Edits to a minibinder against small ribosomal subunit protein uS8

The starting design was a 71-residue minibinder that lay with its first helix and a short strand against uS8, a ribosomal protein from the Parcubacteria group. All structures and outcomes here came from computational prediction rather than measurement, and real binding may differ.

Target sequence: MDPIADMLTAMRNALAVKKETVIIPHSRIKFELLTILKDKGFIKDVQRKGRGVDKKIEIFLKYDEAGRPAISEIKRKSRPGQRVYIKSNRIKPIRQGFGLAIISTSRGLMSANDALKSYLGGELICEVW

Starting design: GIENLSKKELKDLKLWAEVLVLLGGFKPEDVIIDNISESVKEVRYELVKKYGTNYEAILKEVEEKLKEVEQ

This is the structural model for those sequences.
Amino acid sequence: MDPIADMLTAMRNALAVKKETVIIPHSRIKFELLTILKDKGFIKDVQRKGRGVDKKIEIFLKYDEAGRPAISEIKRKSRPGQRVYIKSNRIKPIRQGFGLAIISTSRGLMSANDALKSYLGGELICEVW
Amino acid sequence: GIENLSKKELKDLKLWAEVLVLLGGFKPEDVIIDNISESVKEVRYELVKKYGTNYEAILKEVEEKLKEVEQ
């Protein structure tokens, strides 16, 4: 079972048919990840809805004027059966591109660039571009 | 070498190469992937020796080999 992969799949499917929103079951980790995507401009917004066991997250997807999604690709990297870790070393980040790598660190989820600035390693959760 | 890797091993190697290209400034040994064979580890070393920091070339060779196996 991989709830993060399930969320990413739901998002990809919704983007392919140009839906405005996606509703998924809530969890704190999903909300943290989506907040990073919002802050980096890949989704329009994210909101919690409901209470208790029926609590949901509503994801507001982002498209440009031509109808192209702000997310071109979103890929799960580390998975239950094969984890991917990055050691914290003094390594300059690459660049650059337009992509975002999200790492789970001892201080929570953050972009790979932010983790490097804080000298934190962790588990590579996904990449987005 | 890479000619002897199974399809699963080539996919593991591709994942490693993709992370090197994505993150770029990381040393190959700082990218840790669980559940990979010793053969994959040895080929990783050979590829780094052959291409150095040209991680795109590493990824290209792995992708070409995987494509041959998947036909």

On the binder's first helix, Asp12 hydrogen bonded to target Gln82 and Glu18 formed a salt bridge with target Lys77. Binder Leu15, Val19, Leu22, Leu23 and Phe26 covered a largely nonpolar target surface that included Val84, Ile86, Ile91, Ala101 and Leu124. The binder's strand and its flanking loops, from Asp30 to Asn35, ran alongside target Gly81 to Lys87, joined by backbone hydrogen bonds. Below, every edit is to the binder, and every residue numbered above 71 belongs to the target.

Round 1. Phe26Ser and Asp34Glu altered two loop positions. Phe26 had rested against target Ile86, Ile91 and Leu116, while Asp34 had made backbone hydrogen bonds with Gln82 and Arg83. The variant was predicted to bind better and became the running best. Ser26 only grazed Ile86, but Glu34 kept the bonds, added another to the Arg83 backbone and lay against Gln82, Arg83 and Tyr85. Its longer reach may have outweighed the lost aromatic contacts, although neither edit was tested alone.

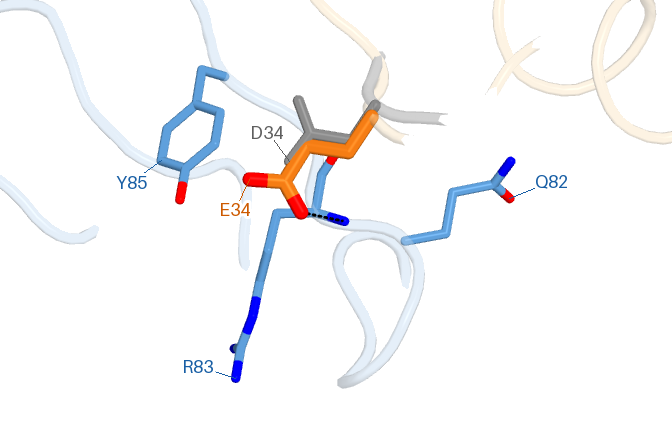
Asp34Glu with target Gln82, Arg83 and Tyr85; in all close-ups the old side chain is gray, the new one orange and the target's residues blue. Each close-up shows one of several predicted models, with close polar atoms joined by dashes; the text follows the consensus of the predictions, so the two can differ.

Round 2. Leu23Glu, Gly25Gln and Asn35Glu were made together in the loops. Leu23 had contacted target Ile86, Gly25 had brushed Arg90 and Lys92, and Asn35 had hydrogen bonded to the Gly81 backbone. Predicted affinity fell sharply, and the edits were discarded. The binder could not be placed reliably. Burying a carboxylate beside Ile86 was a plausible cause, though the other edits may have contributed.

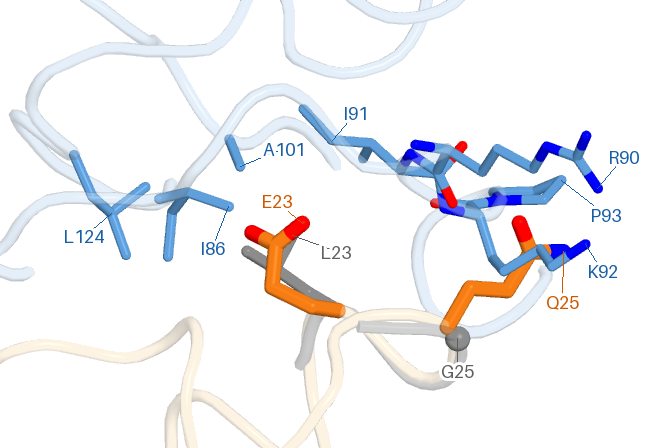
Leu23Glu and Gly25Gln, overlaid on the earlier design's pose, with target Ile86, Arg90 and Lys92.

Round 3. Val19Tyr replaced a helix residue that touched target Leu124, and Asp30Glu lengthened a loop residue that hydrogen bonded to Asn89 and the Lys87 backbone. The result was a large predicted loss, and neither was kept. No dependable binding arrangement emerged. A tyrosine ring may have been too bulky for the space beside Leu124, but the two effects could not be separated.

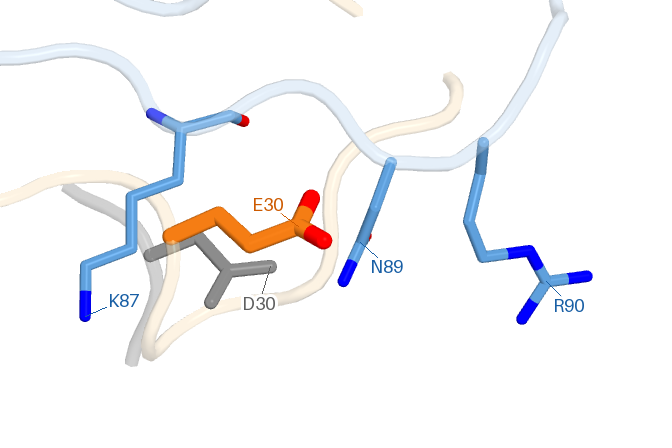
Asp30Glu with target Lys87, Asn89 and Arg90.

Round 4. The edits were Leu22Ile, Glu34Lys and Glu56Gln. Leu22, on the first helix, had touched target Ala101 and Glu127, Glu34 had lain along Gln82, Arg83 and Tyr85, and Glu56, on the third helix, had skimmed Arg95. This variant was predicted to bind worse and was dropped. Ile22 lost Ala101, Lys34 kept its backbone bonds, and Gln56 had no steady partner. New contacts elsewhere, including a salt bridge from Glu18 to Lys75, did not compensate. Isoleucine's shape may have fitted poorly, and lysine brought positive charge near Arg83.

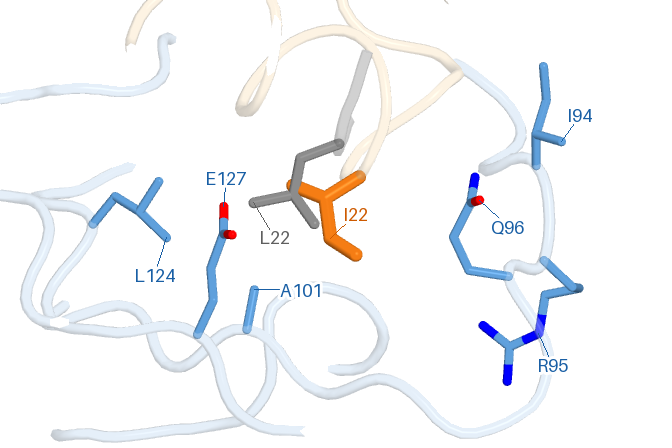
Leu22Ile with target Ile94, Ala101 and Glu127.

Round 5. Asp12Leu, made alone, replaced the helix residue that hydrogen bonded to target Gln82. It was predicted to be strongly deleterious and was not retained. The position of the binder became uncertain. Leucine cannot accept a hydrogen bond through its side chain, so Asp12 had probably served as a polar anchor for this part of the helix.

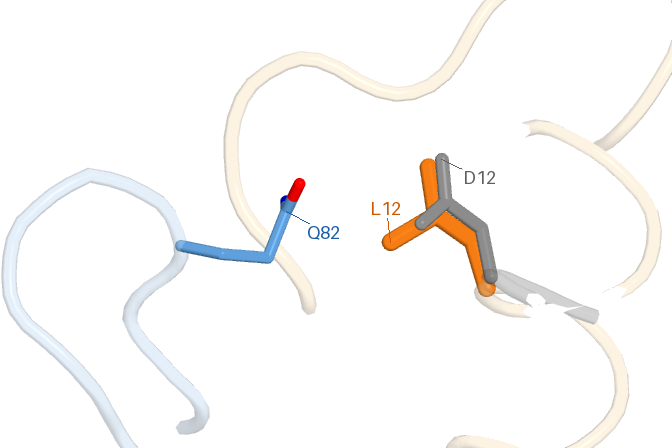
Asp12Leu with target Gln82.

Round 6. Leu23Phe enlarged the residue just past the first helix, where leucine had contacted target Ile86. Predicted affinity rose, and the variant became the running best. Phe23 kept Ile86 and also reached Ile91, Ile103, Ala112 and Leu124, while binder Ile32 gained contact with Tyr85. The ring appeared to fill a hydrophobic pocket that leucine had only entered, including some surface once covered by Phe26.

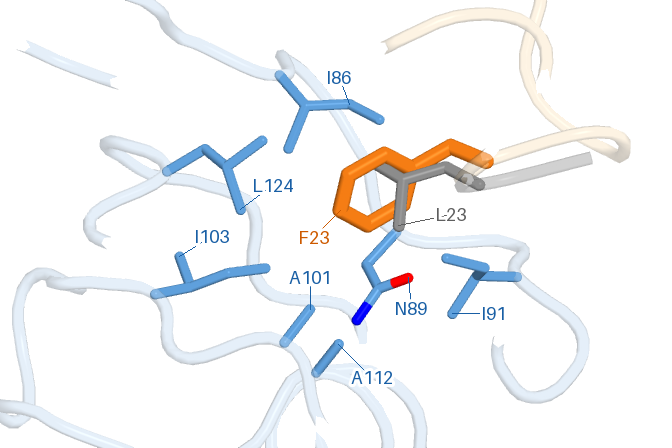
Leu23Phe with target Ile86, Ile91, Ile103, Ala112 and Leu124.

Round 7. Ile32Val was combined with Arg44Met and Thr53Asp. Ile32, in the strand, had paired with the backbone of target Tyr85 and leaned on Tyr85 and Lys87; the other two had no steady target contact. The set gave a predicted gain and was carried forward. Val32 kept the pairing and the Lys87 contact, while Met44 and Asp53 stayed off the interface. Elsewhere, Leu22 gained Phe98 and a backbone bond with Arg95, and Glu29 bonded to Lys87, although Phe23 lost Ile103. The binder may have settled differently, but the edited residues' own contacts did not explain the gain.

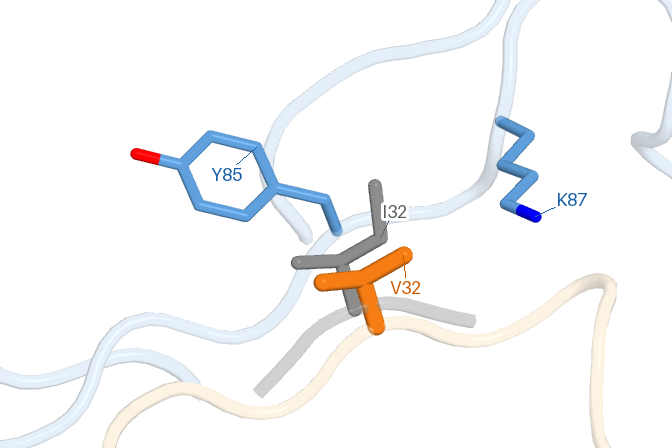
Ile32Val with target Tyr85 and Lys87.

Round 8. Leu22Asn changed a residue that now nestled against target Ile94, Phe98 and Glu127 and bonded to the Arg95 backbone. The edit was predicted to destabilize the complex and was set aside. Asn22 hydrogen bonded to Glu127 but lost the other partners, and binder Glu56 no longer lay against Arg95. A polar bond was apparently a poor exchange for leucine's nonpolar fit.

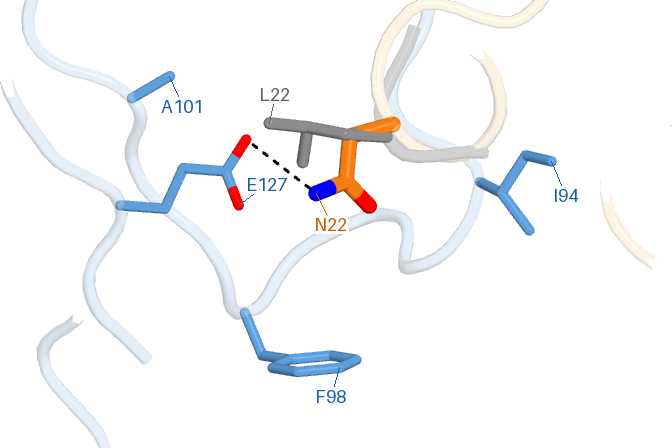
Leu22Asn with target Ile94, Phe98 and Glu127.

Round 9. Leu22Ile was paired with Glu34Asn. Leu22 had the same partners as before, and Glu34 had bonded to target Gln82 and Arg83 while touching Arg83 and Tyr85. The pair was predicted to bind much worse and was discarded. Ile22 retained only Glu127, Asn34 kept only the bonds made by its backbone, and Val32 lost Lys87. Isoleucine branches close to the main chain, which suggested that shape mattered at position 22 as well as hydrophobicity, though the shorter, uncharged Asn34 may have shared responsibility.

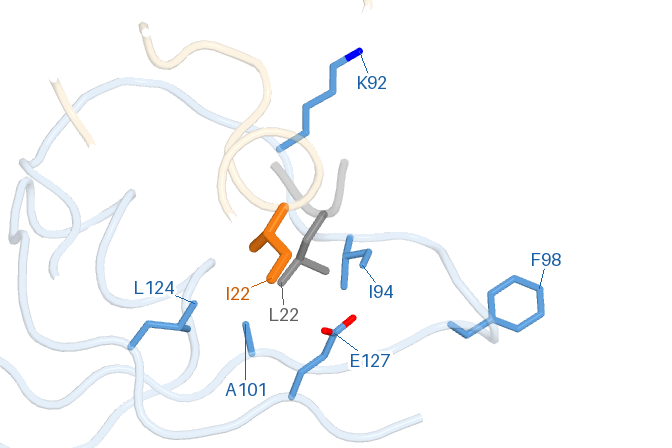
Leu22Ile with target Ile94, Phe98 and Glu127.

Round 10. Val19Phe, Leu22Lys and Ile33Asp changed three nonpolar residues. Val19 had met target Leu124, Leu22 had sat against Ile94, Phe98 and Glu127, and Ile33, in the strand, had touched Gln82 and Val84. A large predicted loss followed, leaving the running best unchanged. The complex had no trustworthy geometry. Crowding at position 19 and charges at two hydrophobic contacts were all possible causes.

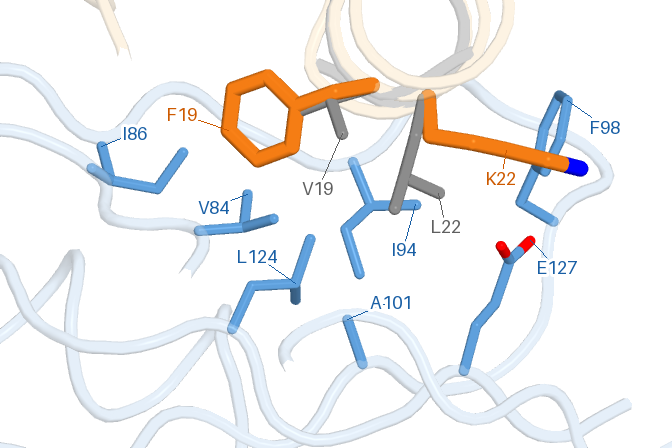
Leu22Lys and Val19Phe, overlaid on the earlier design's pose, with target Ile94, Phe98, Leu124 and Glu127.

Round 11. Asp12Gly removed the side chain bonded to target Gln82, and Phe23Leu removed the ring lying among Ile86, Ile91, Lys92, Ile94, Ala112 and Leu124. Predicted affinity dropped steeply, and both were rejected. Gly12 made no lasting contact, Leu23 reached only Ile86 and Ile94, and Leu22 lost Ile94, Arg95 and Phe98. Given rounds 5 and 6, both edits probably contributed.

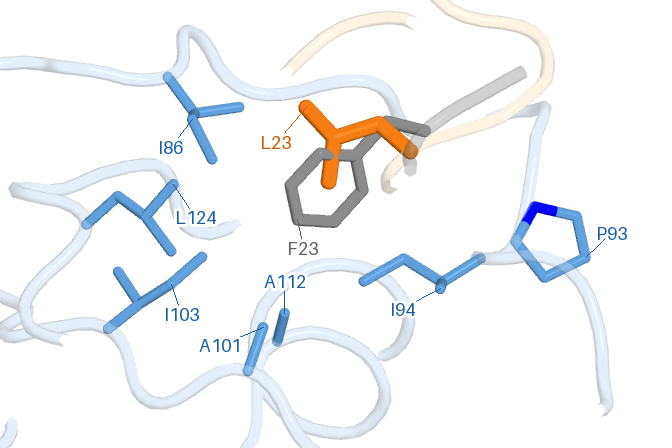
Phe23Leu with target Ile86, Ile94, Ala112 and Leu124.

Round 12. Asp30His replaced a loop residue that paired with the backbone of target Lys87 and by now formed a salt bridge with Arg90. It was predicted to be deleterious and was not kept. His30 preserved the pairing and still touched Arg90, but through a hydrogen bond. A mostly neutral imidazole probably complemented the arginine less well than a carboxylate did.

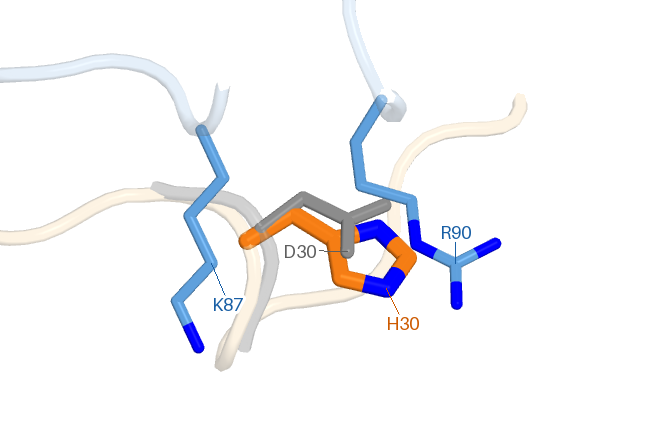
Asp30His with target Lys87 and Arg90.

Round 13. Asp12Tyr and Glu56Tyr replaced two acidic helix residues, the first hydrogen bonded to target Gln82 and the second now salt bridged to Arg95. Together they were predicted to destabilize the complex greatly, and they were dropped. Tyr12 lay against Gln82 without the bond, and Tyr56 made no steady contact. The Asp30 salt bridge and the Leu22 backbone bond also disappeared, suggesting that the disturbance had spread across the interface.

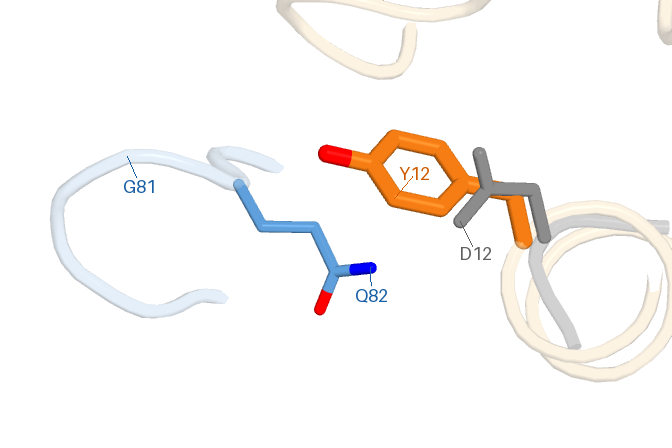
Asp12Tyr with target Gly81 and Gln82.

Round 14. Val32Ser changed the strand residue that paired with target Tyr85 and rested on Lys87. The variant was predicted to bind worse, so valine stayed. Ser32 kept the backbone bond but lost Lys87, and Phe23 lost Ile94. Valine favors strand geometry and can cover the aliphatic part of a lysine, and serine was probably poorer at both.

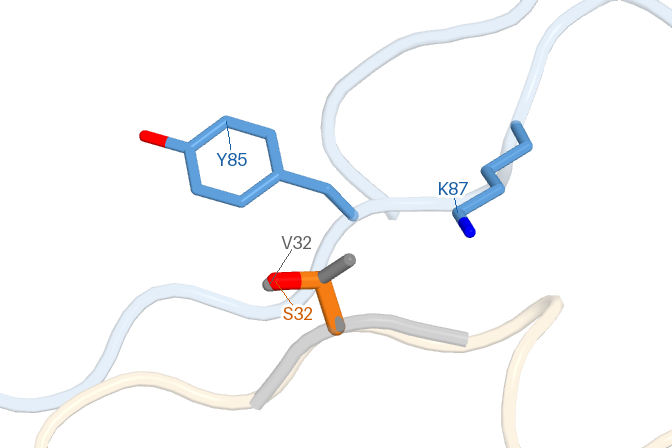
Val32Ser with target Tyr85 and Lys87.

Round 15. Phe23Leu, Ser26Gly and Glu34Asp shortened three loop side chains. Phe23 had filled the pocket around target Ile86, Ser26 had grazed Arg90 and Lys92, and Glu34 had reached Arg83 and Tyr85. The outcome was a predicted loss, and none was retained. Leu23 touched only Ile86, Gly26 had no steady partner, and Asp34 lost Tyr85 and a bond to the Arg83 backbone. Leu22 also lost Arg95 and Phe98. Reduced coverage was the likely cause, in keeping with round 6.

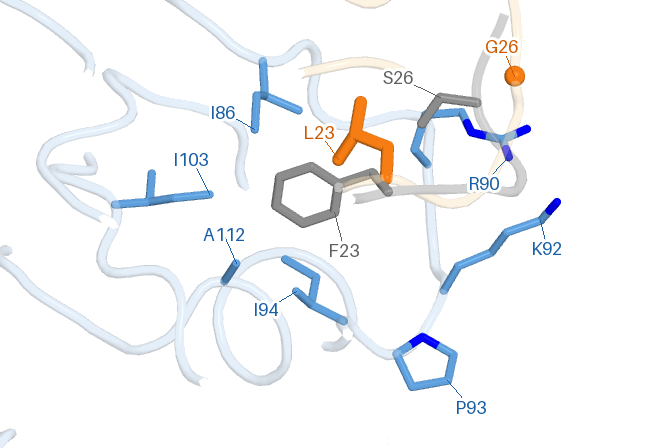
Phe23Leu and Ser26Gly with target Ile86, Arg90, Lys92 and Ile94.

Round 16. Val31Ile, Asn35Tyr and Ile36Leu lay in and just beyond the strand. Val31 had lightly touched target Val84, Tyr85 and Ile86, Asn35 had bonded to the Gly81 backbone, and Ile36 had brushed Gln82. The combination was predicted to be beneficial and became the running best. All three new residues made only glancing contacts, and the Gly81 bond was gone. However, Val32 now met Tyr85 with its side chain and Glu34 lay against Gln82, so the strand may have seated more closely. No single edit could be credited.

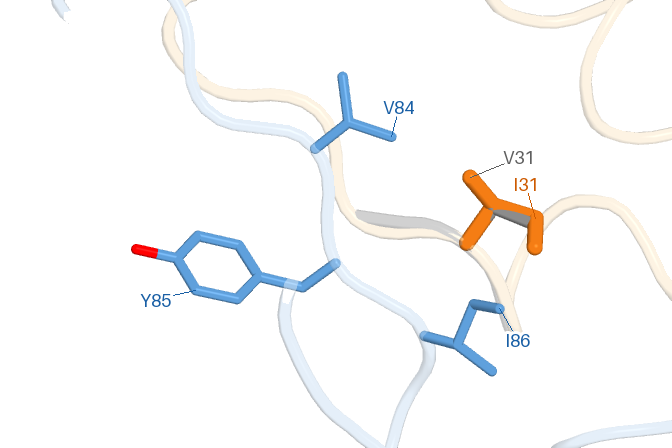
Val31Ile with target Val84, Tyr85 and Ile86.

Round 17. Val32Ser was made in the new running best, where valine touched both target Tyr85 and Lys87. Predicted affinity fell markedly, and the edit was discarded. Ser32 held only its backbone bond, while Glu34 drew away from Gln82 and Glu56 from Arg95. The penalty exceeded that of round 14, perhaps because valine now had more contact to lose.

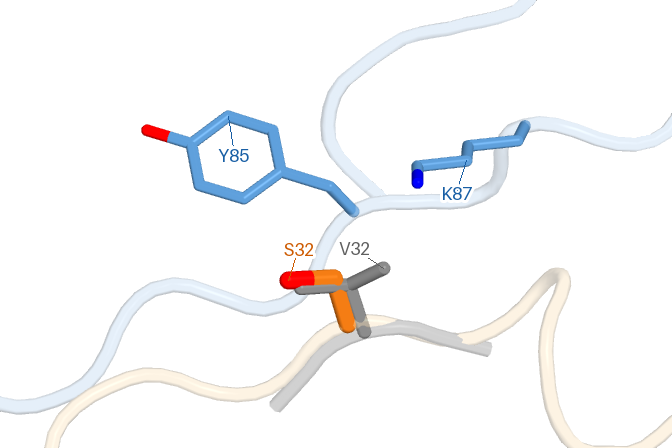
Val32Ser with target Tyr85 and Lys87.

Round 18. The edits were Leu22Lys, Asp30Val and Ile33Glu. Leu22 had contacted target Ile94, Phe98 and Glu127, Asp30 had formed the Arg90 salt bridge, and Ile33 had touched Gln82 and Val84. The variant was predicted to bind far worse and was not kept. No convincing placement was found. As in round 10, charges replaced nonpolar side chains at positions 22 and 33, and here the acidic partner of Arg90 was removed too, so any of them could have been responsible.

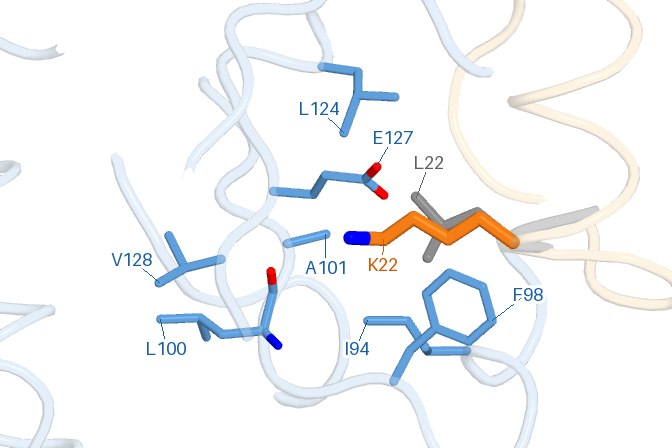
Leu22Lys, overlaid on the earlier design's pose, with target Ile94, Phe98 and Glu127.

Round 19. Glu56Asn replaced the third-helix residue salt bridged to target Arg95. It was predicted to be roughly neutral, and the running best stood. Asn56 hydrogen bonded to Arg95 instead. A neutral polar partner seemed sufficient here, which suggested that the losses in rounds 4 and 13 were not mainly due to removing this charge.

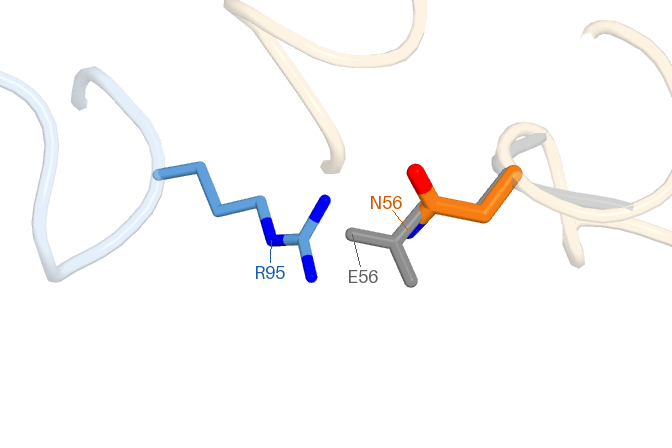
Glu56Asn with target Arg95.

The overall best was the design from round 16, carrying Leu23Phe, Phe26Ser, Val31Ile, Ile32Val, Asp34Glu, Asn35Tyr, Ile36Leu, Arg44Met and Thr53Asp. It was predicted to bind far better than the start, with a confidently modelled interface.

Final design: GIENLSKKELKDLKLWAEVLVLFGGSKPEDIVIEYLSESVKEVMYELVKKYGDNYEAILKEVEEKLKEVEQ

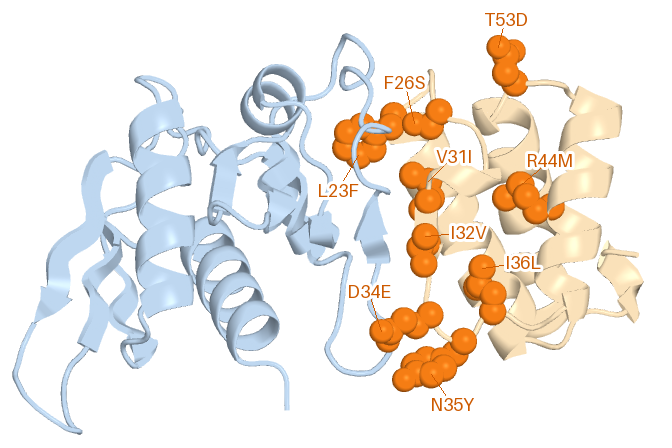
The whole final complex, with the target pale blue, the binder pale orange and side chains that differ from the start as orange spheres.

The predictions favored a binder that filled the target's hydrophobic surface and paired with its neighboring strand. Position 23 did best with an aromatic ring among target Ile86, Ile91, Ile94, Ala112 and Leu124, and position 22 with leucine against Ile94 and Phe98. Along the strand, position 32 favored a branched nonpolar side chain over Tyr85 and Lys87, with backbone bonds from positions 30, 32 and 34 intact. Around this core, the predictions favored aspartate at 12 for Gln82 and at 30 for Arg90, while position 56 accepted glutamate or asparagine opposite Arg95. Glutamate at 34, a small nonpolar residue at 19 and isoleucine at 33 were also preferred, on evidence from combined edits only. Leu15 against Val84 and the salt bridge from Glu18 to Lys77 were present in the final design but never edited.

The clearest changes to avoid were loss of the hydrogen bond at 12, a smaller side chain at 23, a small polar one at 22 or 32, and histidine in place of the acid at 30. Aromatic rings at 19 and charges at 22, 23 or 33 appeared only in combinations, but each of those came with a large predicted loss.